A methionine on a strand of the target, a bacterial DUF4926 domain-containing protein, lay where two helices of an 80-residue minibinder came to rest. All structures and outcomes described here were computed, and none was measured.

Target sequence: MTEAFHLHDPVALLTDMPARHFVSDQPLLLRRGQLGTIVMIYDDLNYEVEFADTQGRTYAMLPVAADNLMRLRDAPEEVAA

Starting binder: SLSREAMLRALRSRAEKAAREDPASREVLMILIAGVAAALRGDIDEGKRLLKEAQDHVARHGAIREVREHLHILKRALRD

That methionine, M40, shared the target's surface with Y42, M61, P63 and the acidic E48 and E50. The binder's opening loop and helix 1 covered the Y42 side, while helix 4 ran across M61 and the acids. Each variant was made from, and compared with, the best design up to that point, called the parent.

## Variant 1: L2I and M30E

With L2I and M30E, the binder's predicted association with the target improved. In the opening loop, I2 lay against the target's Y42, N46 and P63, as leucine had. Position 30, on helix 2, made no lasting target contact in either form. The contacts did not explain the gain, and neither swap was tested alone. Both were carried forward.

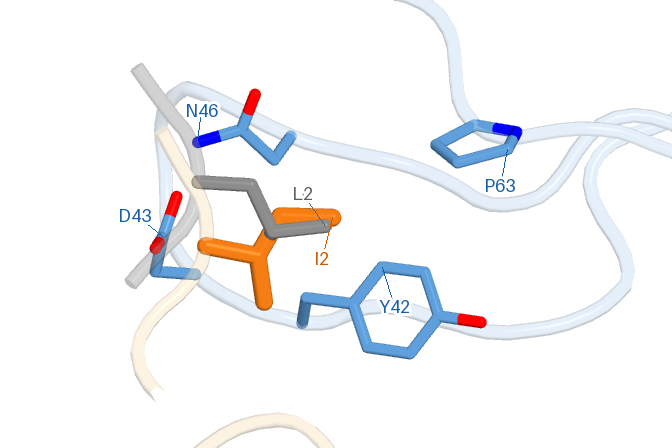
L2I beside target Y42, D43, N46 and P63, with the old side chain in gray, the new one in orange and target residues in blue. Here and below, any dashes link polar atoms that lie close in one sampled model; the text counts only contacts that most of the models share.

## Variant 2: A6W and E69M

A6W and E69M were evaluated for their effect on binding, and the prediction was unfavorable. On helix 1, W6 leaned on target Y42, which alanine had only grazed. On helix 4, M69 still met target M61 and removed a negative charge near target E50. Both changes looked helpful, but binder I73 lost its contact with target M40, possibly reflecting a poorer fit. The parent stayed.

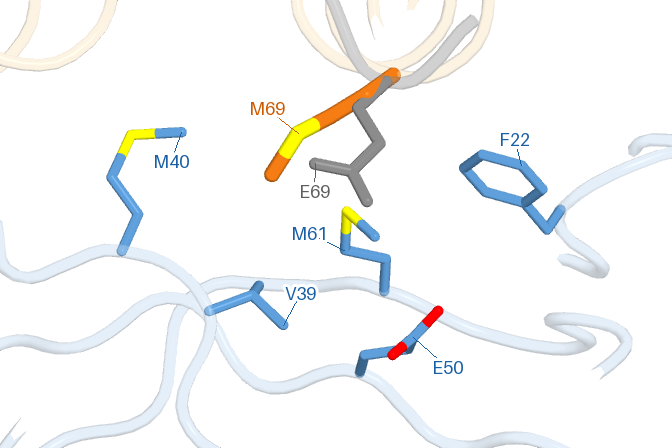
E69M with target F22, V39, M40, E50 and M61.

## Variant 3: R14K and I73K

Following R14K and I73K, the binder was expected to bind far less tightly. In the parent, R14 on helix 1 hydrogen-bonded to the target's V39 backbone and touched M40, while I73 on helix 4 covered target M40 and M61. The variant could not be placed reliably and was dropped. A charge against two methionines was a plausible cause, though R14K may have contributed.

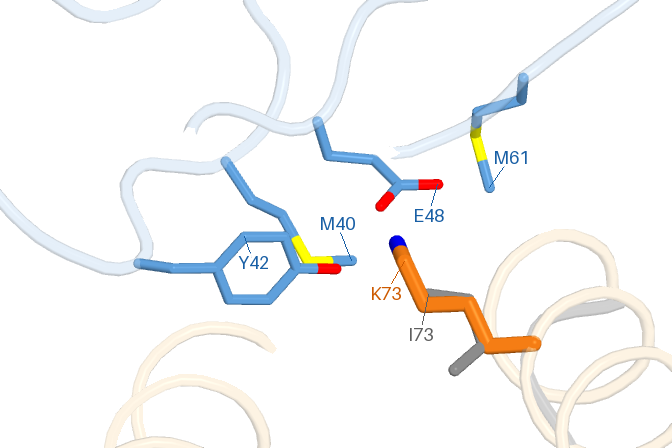
I73K laid onto the parent's pose, with target M40, Y42, E48 and M61.

## Variant 4: R76W

With R76W, the modelled association deteriorated sharply. On helix 4, R76 had formed a salt bridge with the target's E48, hydrogen-bonded to its M61 backbone and rested on its P63. Tryptophan yielded no dependable complex, perhaps because its rigid rings did not fit where a slender, flexible chain had. The parent kept R76.

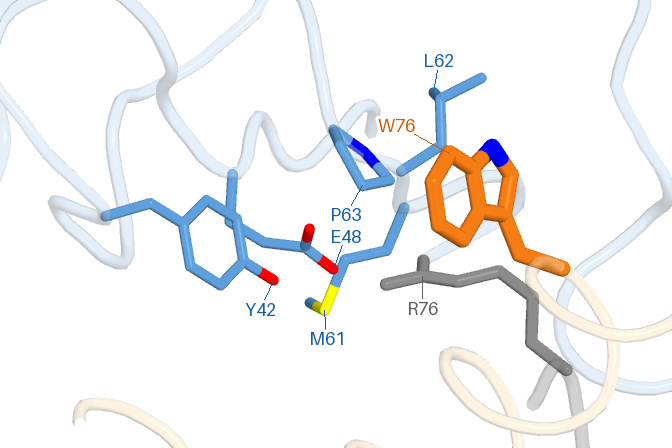
R76W with target Y42, E48, M61, L62 and P63.

## Variant 5: H72M and R76Y

For H72M with R76Y, the predicted effect on binding was strongly unfavorable. The parent's H72, on helix 4, sat against target F22 and M61 and, like R76, hydrogen-bonded to the M61 backbone. No convincing bound arrangement emerged, and the pair was set aside. Another ring at 76 may have been responsible, but methionine also lacked histidine's hydrogen-bond donor.

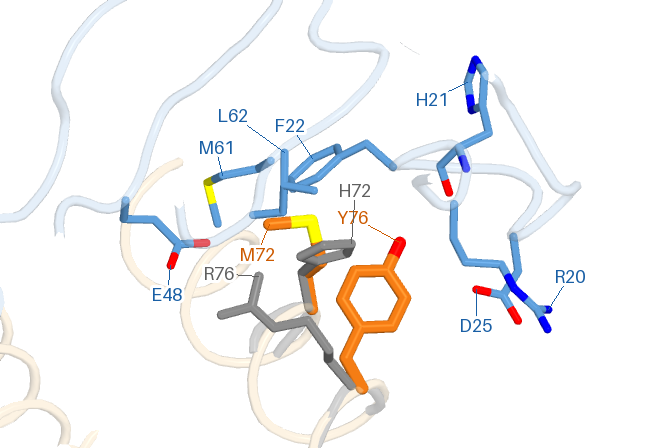
H72M and R76Y laid onto the parent's pose, near target R20, F22, D25, E48 and M61.

## Variant 6: I2Y

After I2Y, much weaker binding was predicted. Isoleucine had nestled against the target's Y42, N46 and P63, whereas tyrosine left the binder's placement uncertain. Since leucine and isoleucine both fitted there, the spot probably lacked room for a large ring. I2 was retained.

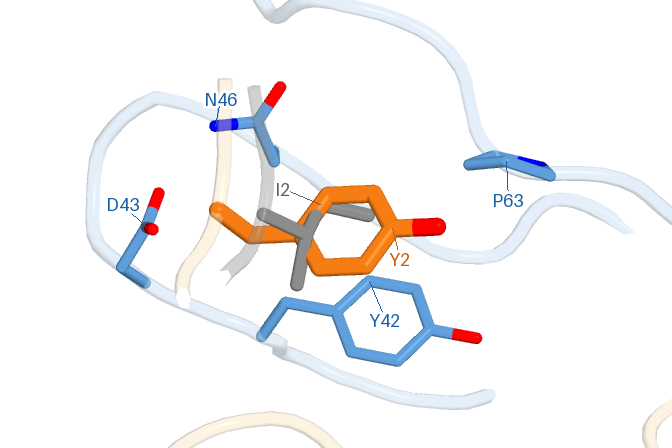
I2Y with target Y42, D43, N46 and P63.

## Variant 7: R14Y

With R14Y, the computed association improved greatly. Y14 kept arginine's contact with target M40, reached target L7 and hydrogen-bonded to the target backbone at I41 instead of V39. Tyrosine probably suited this spot by offering a ring to the nonpolar side chains and a hydroxyl to the strand.

Elsewhere, binder R65 gained a hydrogen bond to the target's G56 backbone, binder R76 gained one to target Y42, and binder I73 met target E48, while binder L11 left M40. This variant became the parent.

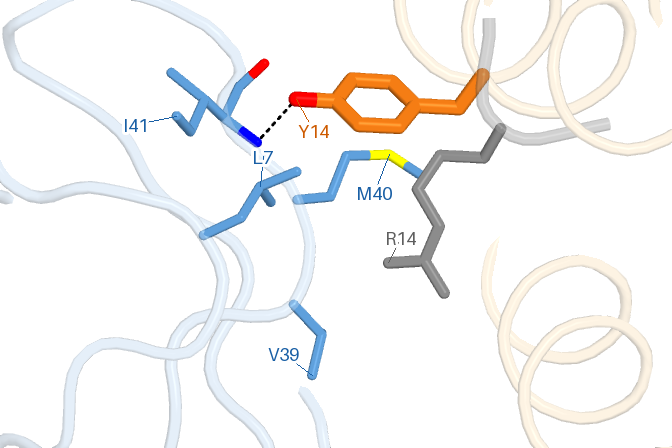
R14Y with target L7, V39, M40 and I41.

## Variant 8: A6W and R76Y

A6W and R76Y were assessed together, and the binding prediction was strongly unfavorable. The parent's A6 had no persistent target contact, whereas its R76 engaged target Y42, E48, M61 and P63. The variant gave no trustworthy complex and was discarded. This echoed the earlier aromatic swaps at 76, although a cost from W6 could not be excluded.

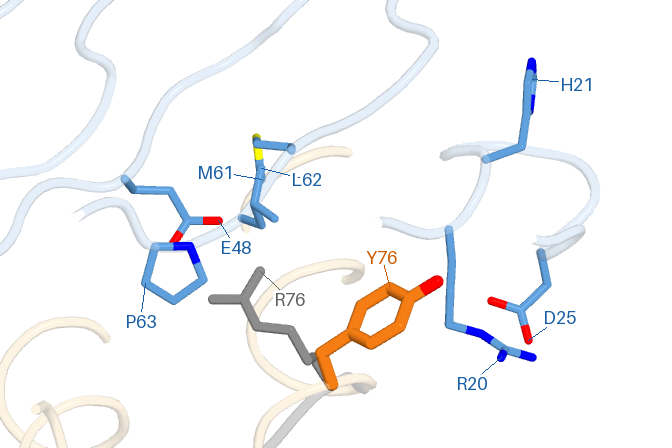
R76Y laid onto the parent's pose, near target R20, D25, E48, M61 and P63.

## Variant 9: R68E and E69R

Following R68E and E69R, the binder was predicted to bind more tightly. On helix 4, position 68 only brushed target F22 before and after. R69 kept glutamate's packing against target V39 and M61, but turned a like-charge encounter with target E50 into a salt bridge. That was the likeliest explanation, though neither swap was isolated.

Binder L11 and R79 picked up packing with target M40 and R20, respectively, while the recent contacts of binder I73 with E48 and binder R76 with Y42 disappeared. Both swaps were carried forward.

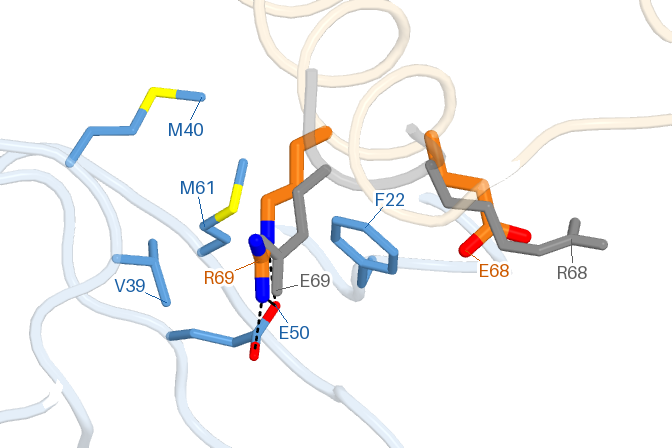
R68E and E69R with target F22, V39, M40, E50 and M61.

## Variant 10: A10Y and H72Y

With A10Y and H72Y, the predicted association weakened greatly. On helix 1, Y10 stayed against target Y42 and added a hydrogen bond to its backbone. Y72 still touched target F22 and M61 but lost histidine's bond to the M61 backbone. That loss, or extra bulk at either position, may have outweighed the new bond. Neither swap was kept.

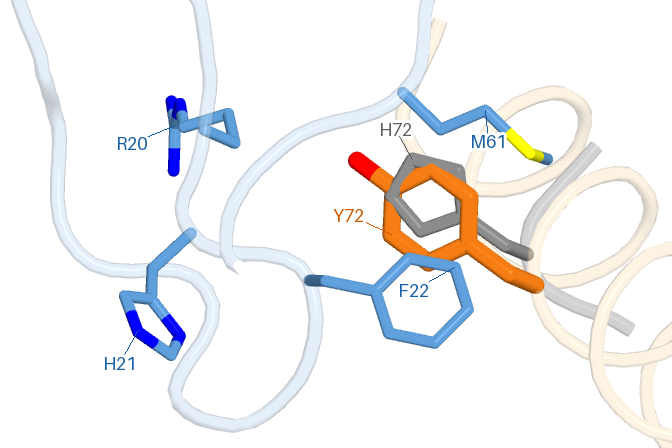
H72Y with target R20, H21, F22 and M61.

## Variant 11: D80E

D80E was evaluated for its effect on binding, and the computed call was neutral. Neither acid made a sustained target contact from the binder's terminal loop, so a slightly longer chain with the same charge presumably mattered little. The parent kept D80.

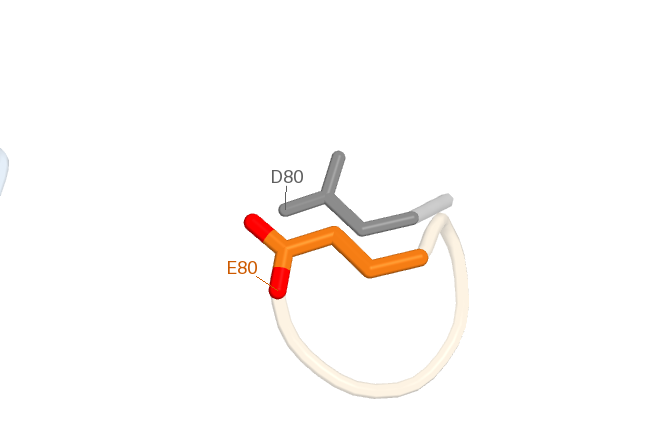
D80E, with no target residue near enough to draw.

## Variant 12: M7L and I73F

After M7L and I73F, the binder was expected to hold the target far less tightly. The binder's L7, on helix 1, met target Y42 as methionine had. F73 kept isoleucine's contacts with target M40 and M61 and added E48. These contacts did not account for the drop, though the ring may have crowded the interface. The parent was unchanged.

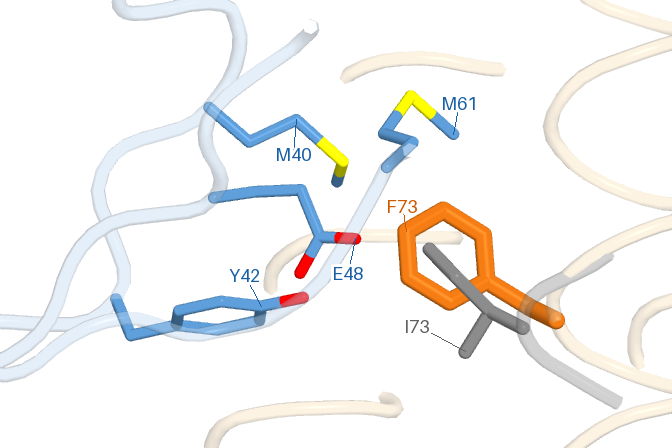
I73F with target M40, Y42, E48 and M61.

## Variant 13: R69M and R76K

With R69M and R76K, the modelled association deteriorated. M69 stayed on target V39 and M61 and reached M40, but gave up the E50 salt bridge. K76 preserved the links to target E48 and the M61 backbone but no longer touched P63, while binder I73 gained contact with E48. Either loss could have mattered, and the parent stayed.

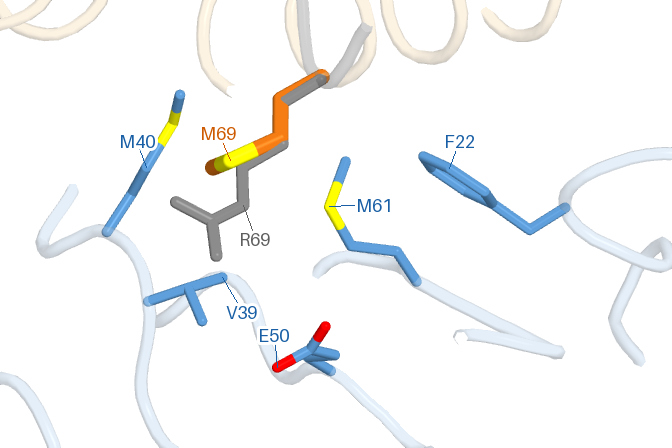
R69M with target F22, V39, M40, E50 and M61.

## Variant 14: R69M and R76D

For R69M with R76D, the predicted effect on binding was neutral. M69 again lacked the bridge to target E50, and D76 lost arginine's contacts while putting a negative charge near target E48. Packing shifted too: binder M7 gained target P63, binder I73 traded target M61 for E48, and binder L11 and R79 came off target M40 and R20.

The contacts did not explain why aspartate fared better than lysine had, but the result argued against either salt bridge being indispensable. The parent was retained.

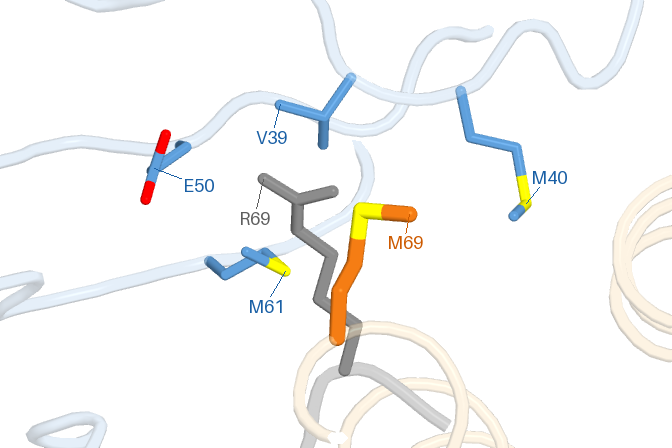
R69M with target V39, M40, E50 and M61.

## Variant 15: A10M and I73Y

Following A10M and I73Y, far weaker binding was predicted. The parent's A10 sat against target Y42, and its I73 against target M40 and M61. With both enlarged, the binder found no reliable position, suggesting crowding at one or both sites. The variant was dropped.

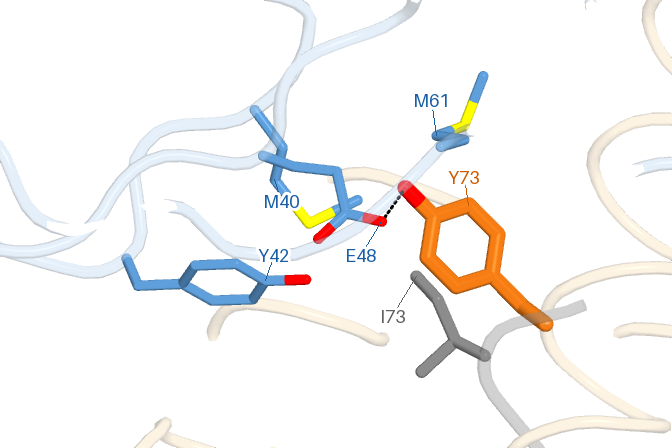
I73Y laid onto the parent's pose, with target M40, Y42, E48 and M61.

## Variant 16: S1M

With S1M, the computed association seemed to hold. The binder's first residue only skimmed target N46 as either serine or methionine, so the longer chain apparently found nothing more to grip. The parent kept S1.

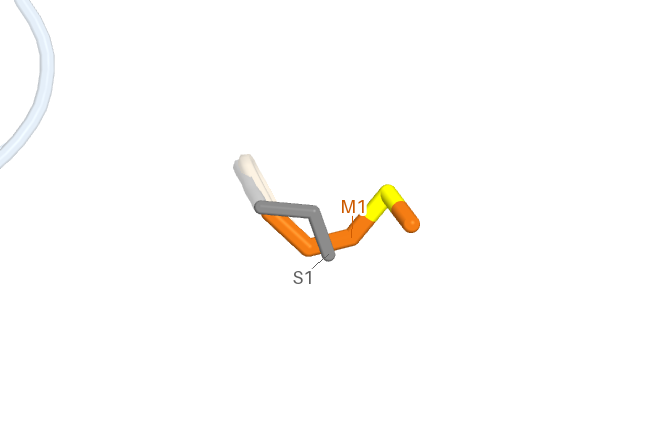
S1M, with no target residue near enough to draw.

## The best design

The best design was variant 9, which carried L2I, R14Y, M30E, R68E and E69R and was predicted to bind far better than the start, with a confidently modelled interface.

Its sequence: SISREAMLRALRSYAEKAAREDPASREVLEILIAGVAAALRGDIDEGKRLLKEAQDHVARHGAIREVERHLHILKRALRD

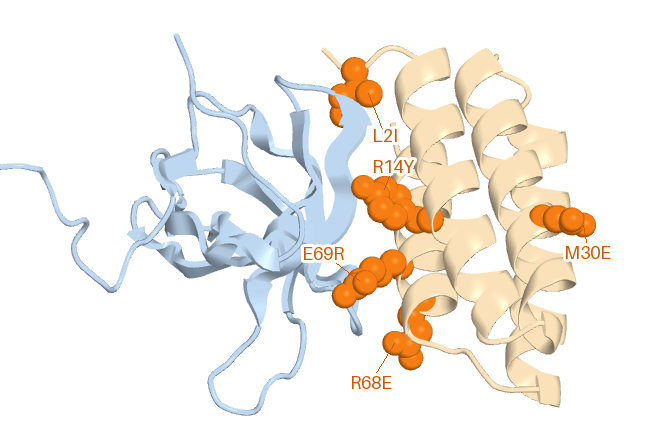
The whole final complex, with the target in pale blue, the binder in pale orange and side chains that differ from the start as orange spheres.

## What the predictions favored

In the binder's opening loop and helix 1, the predictions favored tyrosine at 14, the only gain traced to a single swap, covering target L7 and M40 and bonding to the I41 backbone. They also favored a branched aliphatic residue at 2, with binder M7, a small A10 and L11 completing the cover over target Y42 and M40.

On helix 4, the preferred design had histidine at 72 bonding to the target's M61 backbone and a compact isoleucine at 73 against both target methionines. Binder R65 and R69 paired with target E50, R76 with target E48, and R79 with target D25, although M69 with D76 did about as well.

The predictions disfavored tyrosine at binder position 2 and aromatic residues at 76. On the weaker evidence of paired swaps, they also argued against lysine or a ring at 73, replacing H72, and enlarging A6 or A10.